The target was MraZ, a bacterial transcriptional regulator.

Target sequence: MFLGEFEHAVDDRGRLAVPAKFRAGLADGMVVTRGIEHCLIVWPMEEWRVITDKLRQFPLMNADARRLLRLLLSGATDATPDRLGRILVPGFLRQYADLTDTAVLVGVLDTIEIWSRANWEAERSSAEAEGSQMAEHLFSLGVRP

Starting minibinder sequence: SSSDASLVKLLLEALVELAEEDTSPSLVYLIISFAFNHLNERQQELLIRLLKKEAKKNPNLKILAKVFELEFKRRRKRR

This is the structural model for those sequences.
């Protein structure tokens, strides 16, 4: 479970320190993908395997299904923290999320999101202004026991 | 055009097949992210409409259709 907000520097090569509180949940590696609204999503490898196991049930002999899987997984990037706890975020993902010299890492229960400071402030302000809509949205996602 | 509708129908077919199992919240989030990254507004509207139609026959799609619709409306408000 991932909770909290952490602001870390992004170095010249695109490396970003994983918060110490998140490292245990990412010990087996992680996958970074594009998210909604110009953020990135960090999937623990355990959660990524659940997703890919479900996606493997697609009829892989069907060429259209294979094409869709390639489109869904496009840009997904494996990452493992180095000895100093940093991961490399590829340039195309940094560009998508508007990352330059800092990033905000936000715990979202089973995943982590990576935002630029500006985009995170905008998203937080929007969520506060739309609180009842956001609560209804989250209720819809969490209806299943 | 026909290529616009083709991608939507491909995605719909895949979602219907996945809906025969419990769909995890993480998979729903991945699918939503894909739709908003790879479909234009017309395609997104079509997907929502088709998902709602399928949800009448398959309750597992009701949550997904609602999540898509709410997020689509949120994005239109931000414009």
């Amino acid at each position: 479970m991932f909770l909290g907000e952490f602001e870390h520097a992004v170095d010249d090569r695109g490396r970003l320190a994983v918060p110490a509180k998140f490292r245990a949940g990412l010990a087996d590696g992680m996958v970074v993908t594009r998210g909604i609204e110009h953020c990135l999503i960090v999937w623990p490898m355990e959660e990524w395997r659940v997703i890919t196991d479900k996606l493997r049930q697609f009829p892989l002999m069907n060429a259209d299904a294979r094409r869709l899987l390639r489109l869904l997984l496009s840009g997904a990037t494996d990452a493992t923290p180095d000895r100093l706890g940093r991961i490399l975020v590829p340039g195309f993902l940094r560009q998508y999320a508007d990352l330059t010299d800092t990033a905000v890492l936000v715990g979202v229960l089973d995943t982590i999101e990576i935002w630029s400071r500006a985009n995170w402030e905008a998203e937080r302000s929007s969520a506060e202004a739309e609180g009842s809509q956001m609560a209804e949205h989250l209720f819809s996602l969490g209806v299943r026991p | 055009s026909s290529s616009d509708a083709s991608l939507v129908k491909l995605l719909l077919e895949a979602l219907v097949e996945l809906a025969e199992e419990d769909t995890s919240p993480s998979l729903v989030y991945l699918i939503i992210s894909f739709a908003f990254n790879h479909l234009n507004e017309r395609q997104q509207e079509l997907l929502i409409r088709l998902l709602k139609k399928e949800a009448k026959k398959n309750p597992n799609l009701k949550i997904l259709a609602k999540v898509f619709e709410l997020e689509f409306k949120r994005r239109r408000k931000r414009r």

Every structure and binding effect described here was predicted from computer models of the interface, and none was measured.

## Design 1

We began with L27->K/R78->I. In binder helix 2, L27 rested against target K54, while R78, in the binder's tail, formed salt bridges with target E37 and E123 and a hydrogen bond with S126.

Predicted affinity fell, and the model could not place the binder reliably. A lysine beside target K54 may have been repelled, and isoleucine could not replace the arginine's polar bonds. The starting design remained the current lead.

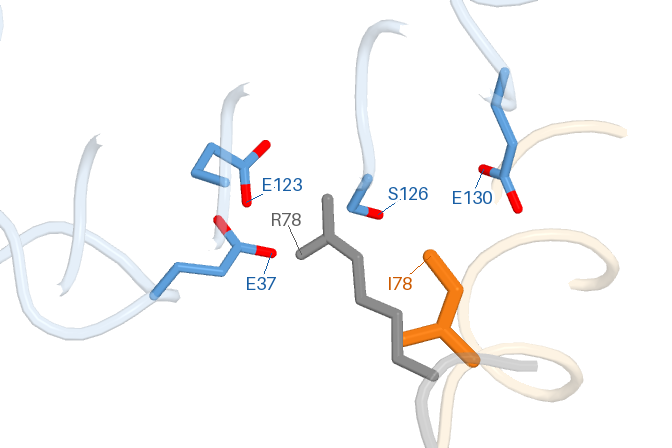
R78->I near target E37, E123, S126 and E130, with the old side chain gray, the new one orange and target residues blue. Each close-up shows one of several predicted models, with close polar atoms joined by dashes; some don't hold up in repeat predictions, and the text doesn't count them.

## Design 2

Next came A14->S/L70->M/E71->Q. A14, in binder helix 1, touched target F58. In helix 4, L70 grazed target H137, and E71 sat near the like-charged target E37.

Predicted affinity hardly moved, so these replacements were dropped. Serine still met target F58, methionine reached M134, and glutamine removed the charge conflict. Binder R75 lost its salt bridge to target E37, however, so gains and losses may have cancelled.

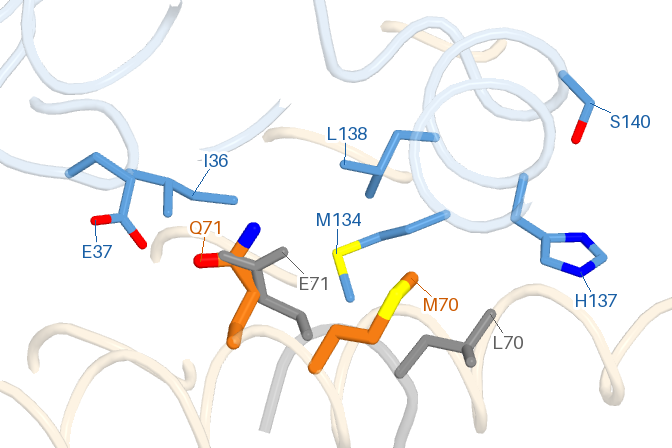
E71->Q and L70->M near target I36, E37, M134 and H137.

## Design 3

E21->M replaced a helix 1 glutamate that formed a salt bridge with target K54.

The design was predicted to bind about as tightly as the current lead, which stayed in place. Methionine lay against target Q57 and F58, apparently trading an ionic contact for packing of similar value. Binder R75 again lost its bridge to target E37.

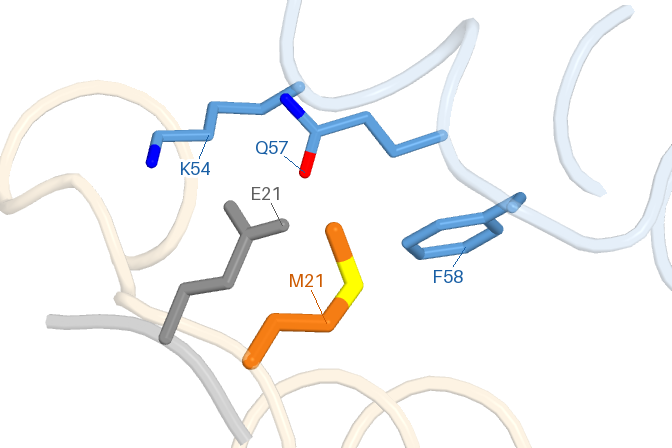
E21->M beside target K54, Q57 and F58.

## Design 4

A14->S/R75->Y altered the alanine beside target F58 and a helix 4 arginine that formed a salt bridge with target E37.

This pair was predicted to destabilize the complex, with no dependable pose, and was discarded. The serine had been tolerated in design 2, so suspicion fell on the tyrosine. Its ring may have fitted poorly, since losing the bridge had carried no evident cost earlier.

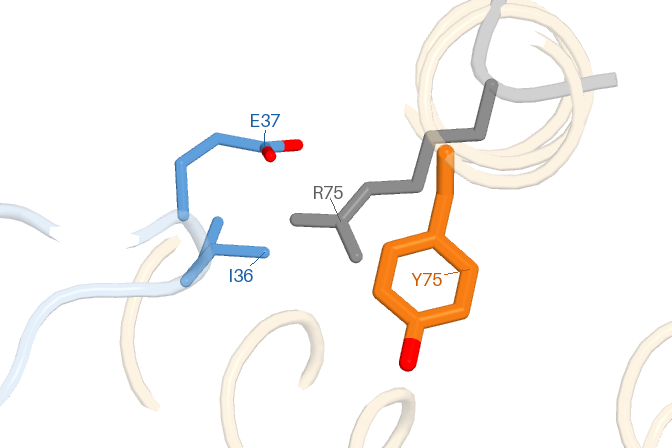
R75->Y beside target I36 and E37.

## Design 5

H38->D changed a histidine in binder helix 2 that only brushed target L71.

Predicted affinity rose, and this design became the current lead. The aspartate formed a salt bridge with target R34, so the likely gain came from answering a positive charge with a negative one. Nearby, binder Y29 exchanged its hydrogen bond to target E113 for one to the I36 backbone, and binder L30 moved from target W43 to T33 and W48.

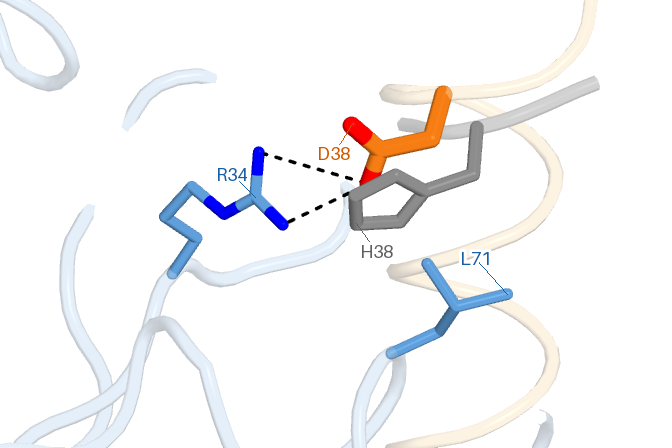
H38->D near target R34 and L71.

## Design 6

In L7->W/L70->F, both leucines became aromatic. L7, in helix 1, lightly touched target L71, while L70, in helix 4, had no lasting target contact.

The binder was predicted to bind much more weakly and could not be docked with confidence. The rings may have crowded the interface or disturbed the binder's own fold. Neither was kept.

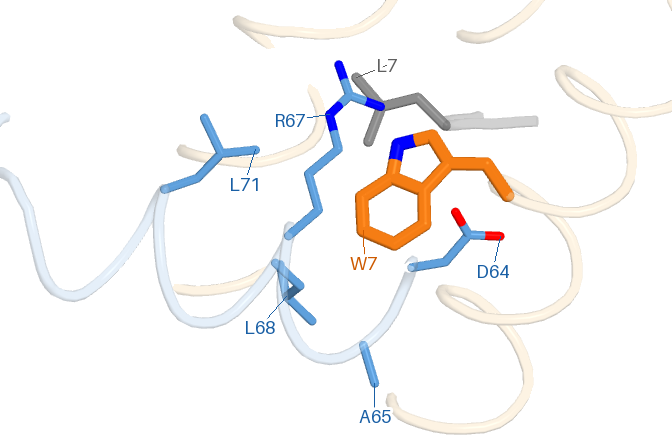
L7->W near target D64, R67, L68 and L71.

## Design 7

L18->R/F34->Y combined a helix 1 position lacking steady target contact with a helix 2 phenylalanine nestled against target L71 and L72.

Predicted affinity decreased sharply, no reliable pose emerged, and the current lead stood. Burying a hydroxyl among leucines could have been costly, as could bringing an arginine near target K54, but the two effects were not separable.

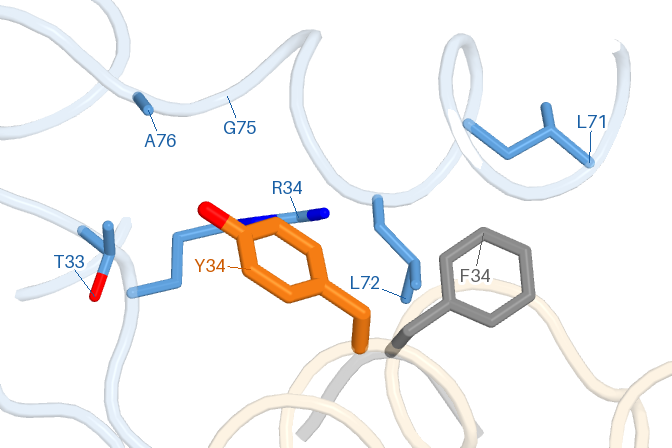
F34->Y, laid onto the earlier design's pose, near target R34, L71 and L72.

## Design 8

E71->L/R74->K lay within binder helix 4. E71 touched target I36 close to the acidic E37, and R74 formed a salt bridge with target E123.

Predicted affinity was essentially unchanged, and the pair was not retained. Leucine kept the contact with target I36, and lysine kept the bridge while also touching E37. As in design 2, removing the charge at binder position 71 brought no net benefit.

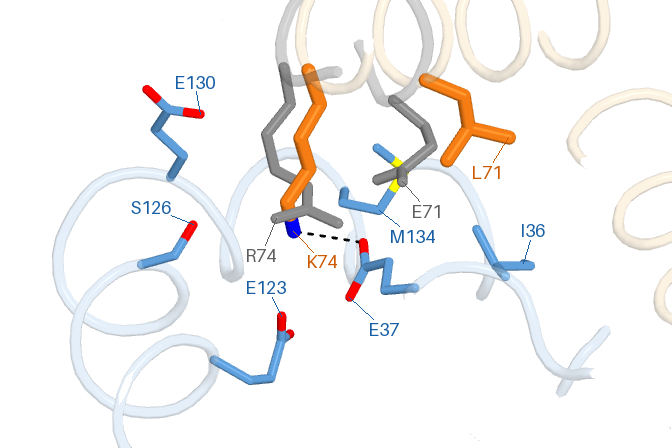
R74->K and E71->L near target I36, E37 and E123.

## Design 9

Then came L7->F/S33->Y. Binder L7 skimmed target L71. S33, in helix 2, hydrogen-bonded to the backbone of target R34 and G35 and lay against I36.

These replacements were predicted to destabilize the complex severely, leaving its pose uncertain, and were abandoned. A serine so close to the target backbone probably left no room for tyrosine, although the ring at binder position 7 may also have contributed.

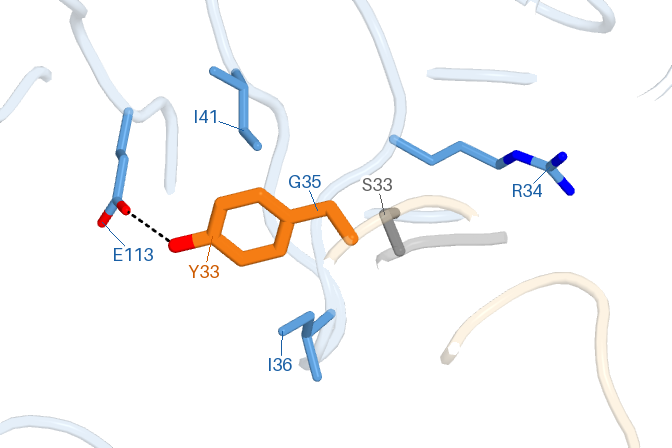
S33->Y beside target R34, G35 and I36.

## Design 10

L7->V/L10->A/A14->L redistributed bulk along binder helix 1. L7 had marginal contact with target L71, L10 rested on D64 and L68, and A14 only grazed F58 and L68.

The design was predicted to bind more tightly and took over as the current lead. Valine met target R67 and L71, alanine retained D64 and L68, and the new leucine settled on F58. Binder L11 and F34 also regained target L68, although binder R74 and R78 lost their bridges to target E123. Together, the replacements probably seated the helix better on this largely hydrophobic surface.

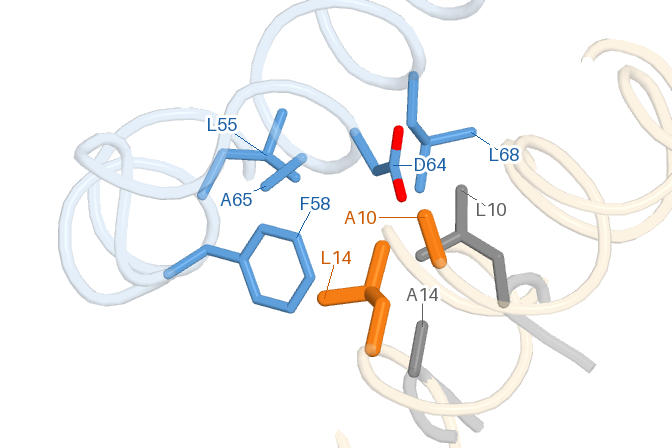
L10->A and A14->L near target F58, D64 and L68.

## Design 11

F34->R put a charge in place of the helix 2 ring that sat among target L68, L71 and L72.

Predicted affinity fell, and the binder shifted position. The arginine hydrogen-bonded to the backbone of target L71, but lay against the target's own R34, another positive charge. Lost hydrophobic packing and repulsion plausibly explained the result, and the phenylalanine stayed.

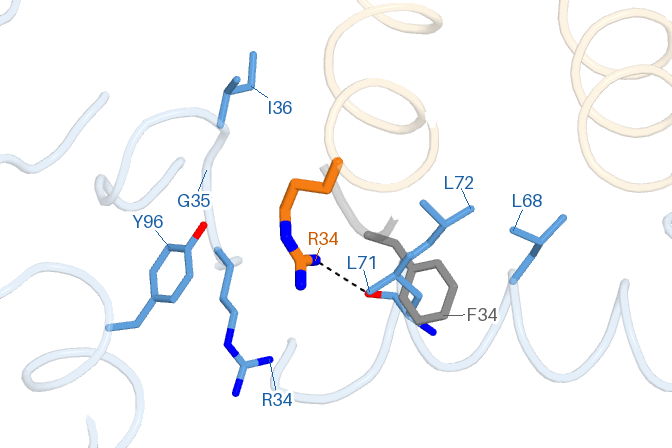
Binder F34->R near target R34, L68, L71 and L72.

## Design 12

Y29->F removed only a hydroxyl from binder helix 2. The tyrosine contacted target G35, I36, I41 and W43 and hydrogen-bonded to the I36 backbone.

The binder was predicted to bind more weakly, so tyrosine was retained. Phenylalanine kept just a glancing contact with target I36. Because the packing disappeared along with the hydrogen bond, the hydroxyl probably held the whole ring in position.

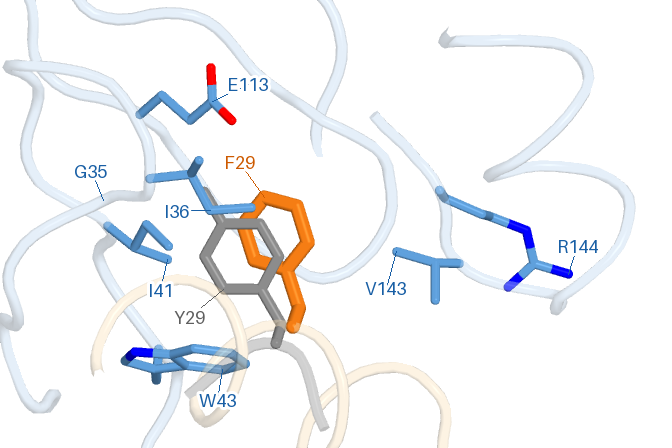
Y29->F near target G35, I36, I41 and W43.

## Design 13

L11->F/Y29->H changed that same tyrosine, bonded to the target I36 backbone, together with a helix 1 leucine resting on target L68.

A steep fall in predicted affinity ruled this design out, and its placement was unreliable. Histidine may have been too short to reproduce the tyrosine's bond, while phenylalanine may have crowded target L68.

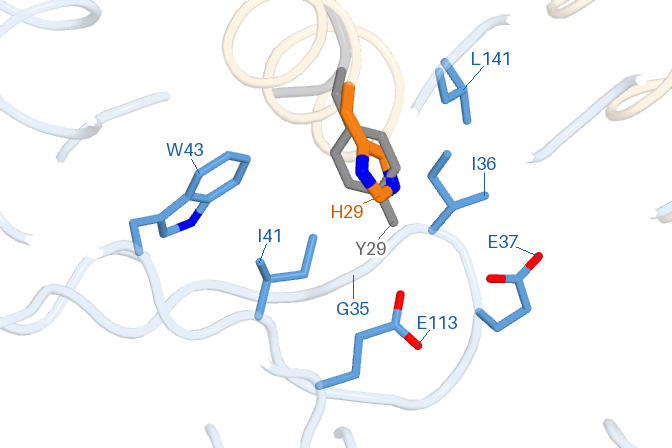
Y29->H near target G35, I36, I41 and W43.

## Design 14

L11->F/L14->S involved the helix 1 leucines that touched target L68 and F58, respectively.

Predicted affinity decreased greatly, again without a trustworthy pose, and both leucines stayed. Serine would have offered target F58 less hydrophobic surface. The phenylalanine shared with design 13 was also suspect, though it was never tested alone.

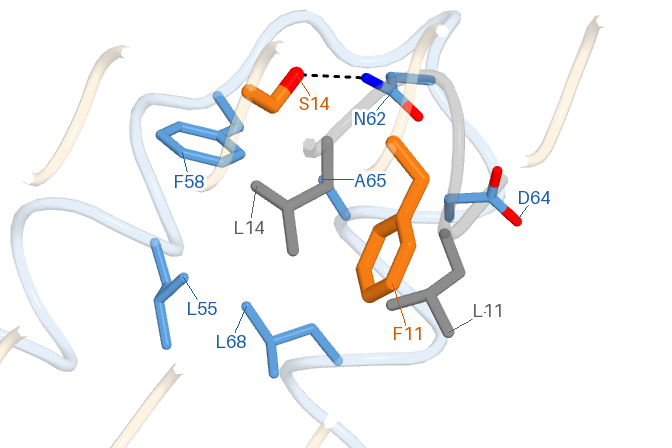
L14->S and L11->F near target L55, F58 and L68.

## Design 15

T23->G/S26->K sat around the start of binder helix 2. T23, in the preceding loop, had no stable target contact. S26 touched target W43 and I51 and hydrogen-bonded to E47.

This pair was predicted to stabilize the complex, giving us a new current lead. Lysine extended along target W43, I51 and P145 and formed salt bridges with E47 and D110, despite the nearby positive R144. Its length and charge seemed well suited to that site, but the glycine, still out of contact, could have helped by relaxing the loop.

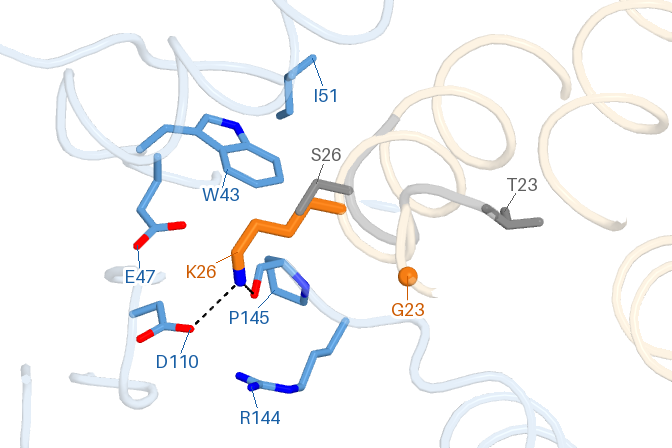
S26->K and T23->G near target W43, E47, I51, D110 and R144.

## Design 16

Next was I32->L/D38->N/R78->S. In binder helix 2, I32 lay against target I36 and D38 formed the salt bridge with target R34. The tail's R78 just reached target H38.

The design was predicted to bind far more weakly and was set aside. Leucine scarcely touched target I36, and neither asparagine nor serine held a contact. Losing the bridge was a likely cause, consistent with design 5, though poorer packing at binder position 32 may have added to it.

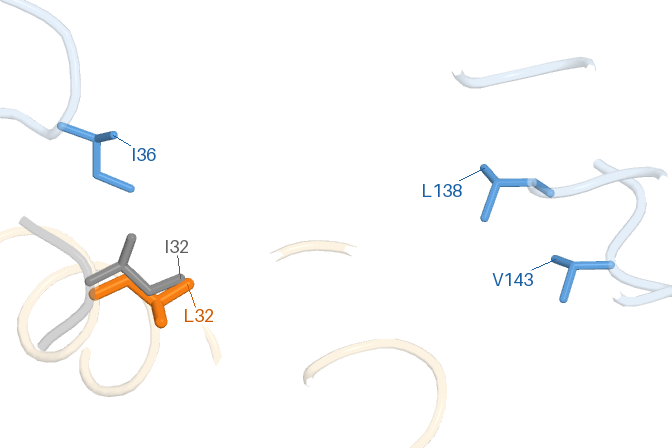
I32->L near target I36, L138 and V143.

## Design 17

S6->G/D22->G introduced glycines into binder helix 1 and the following loop. S6 brushed target D64 and R67, and D22 had no persistent target contact.

Predicted affinity increased, and both replacements entered the current lead. Binder G6 only grazed target D64, and G22 remained out of contact. Binder V7 gained target L68, while binder S3 lost a backbone hydrogen bond with target R67. These small changes did not clearly explain the gain.

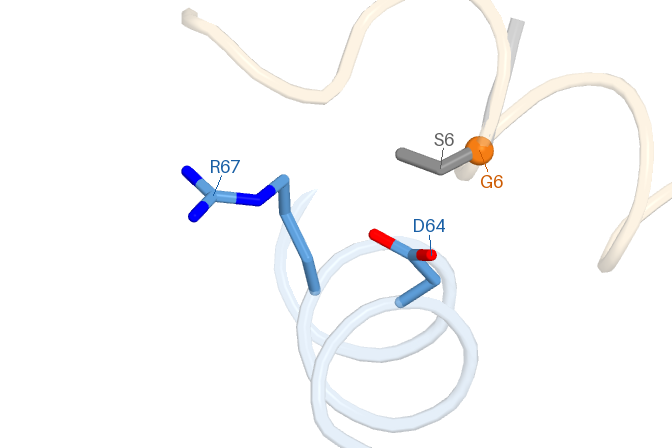
S6->G beside target D64 and R67.

## Design 18

L30->F/V67->I enlarged two hydrophobic side chains. L30, in helix 2, fitted against target T33, W48 and L72, and V67, in helix 4, against target H137 and L138.

Predicted affinity fell, and the current lead was kept. Phenylalanine gained no new partners, isoleucine lost target L138, and binder L18 lost target K54. Extra bulk at either site may have nudged the surfaces apart.

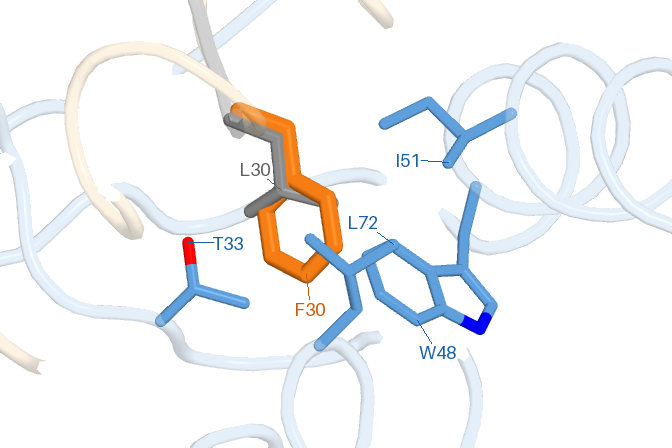
L30->F among target T33, W48, I51 and L72.

## Design 19

In E21->R/P25->A/S33->R, binder E21 had formed a salt bridge with target K54, P25 in helix 2 had touched target G142, and S33 had bonded to the backbone of target R34 and G35.

The combination was predicted to destabilize the complex greatly, gave no convincing pose, and was not adopted. Arginine at binder position 21 could have repelled target K54. At position 33 it probably lacked room, like the earlier tyrosine.

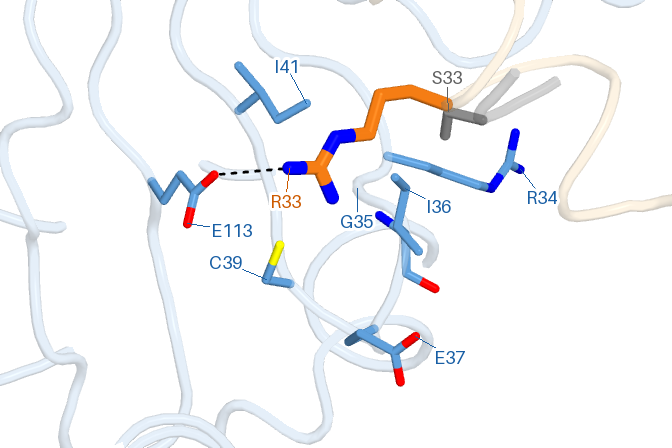
S33->R near target R34, G35, I36 and E37.

## The overall best design

Design 17 was the best overall, carrying S6->G/L7->V/L10->A/A14->L/D22->G/T23->G/S26->K/H38->D. It was predicted to bind much more tightly than the starting design, with a confidently modelled interface.

Final sequence: SSSDAGVVKALLELLVELAEEGGSPKLVYLIISFAFNDLNERQQELLIRLLKKEAKKNPNLKILAKVFELEFKRRRKRR

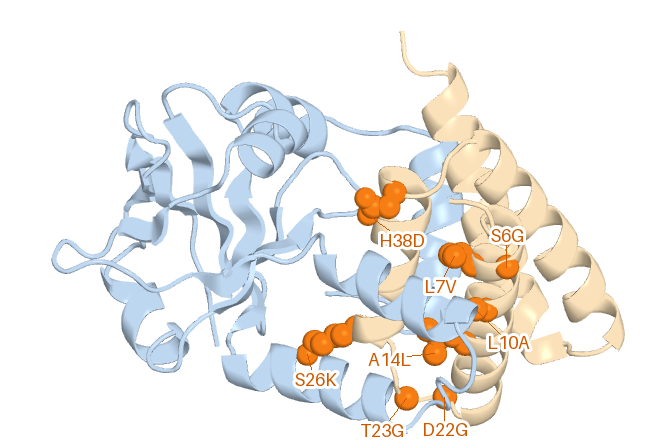
The whole final complex, with the target pale blue, the binder pale orange and side chains that differ from the start as orange spheres.

So what did MraZ want? The predictions favored a binder anchored by helix 2. Single replacements gave the clearest evidence: binder position 38 favored an acid facing target R34, position 29 a tyrosine bonded to the target I36 backbone, and position 34 a hydrophobic ring among target L68, L71 and L72. Combined replacements supported a long, positive side chain at binder position 26, reaching target E47 and D110, a small serine at 33, and the existing L30 and I32.

In helix 1, the predictions favored small residues at 6 and 10, valine at 7, and leucines at 11 and 14, fitted to the target surface around F58, L68 and L71. Glycines at 22 and 23 accompanied gains for uncertain reasons. Binder helix 4 covered target M134, H137 and L138, but none of its replacements brought an evident benefit.

The predictions argued against removing the hydroxyl at binder position 29 or putting a positive charge at 34. More tentatively, because these replacements came in combinations, they disfavored aromatic rings at 7 and 11, bulk at 33, a neutral residue at 38, and positive charges facing target K54.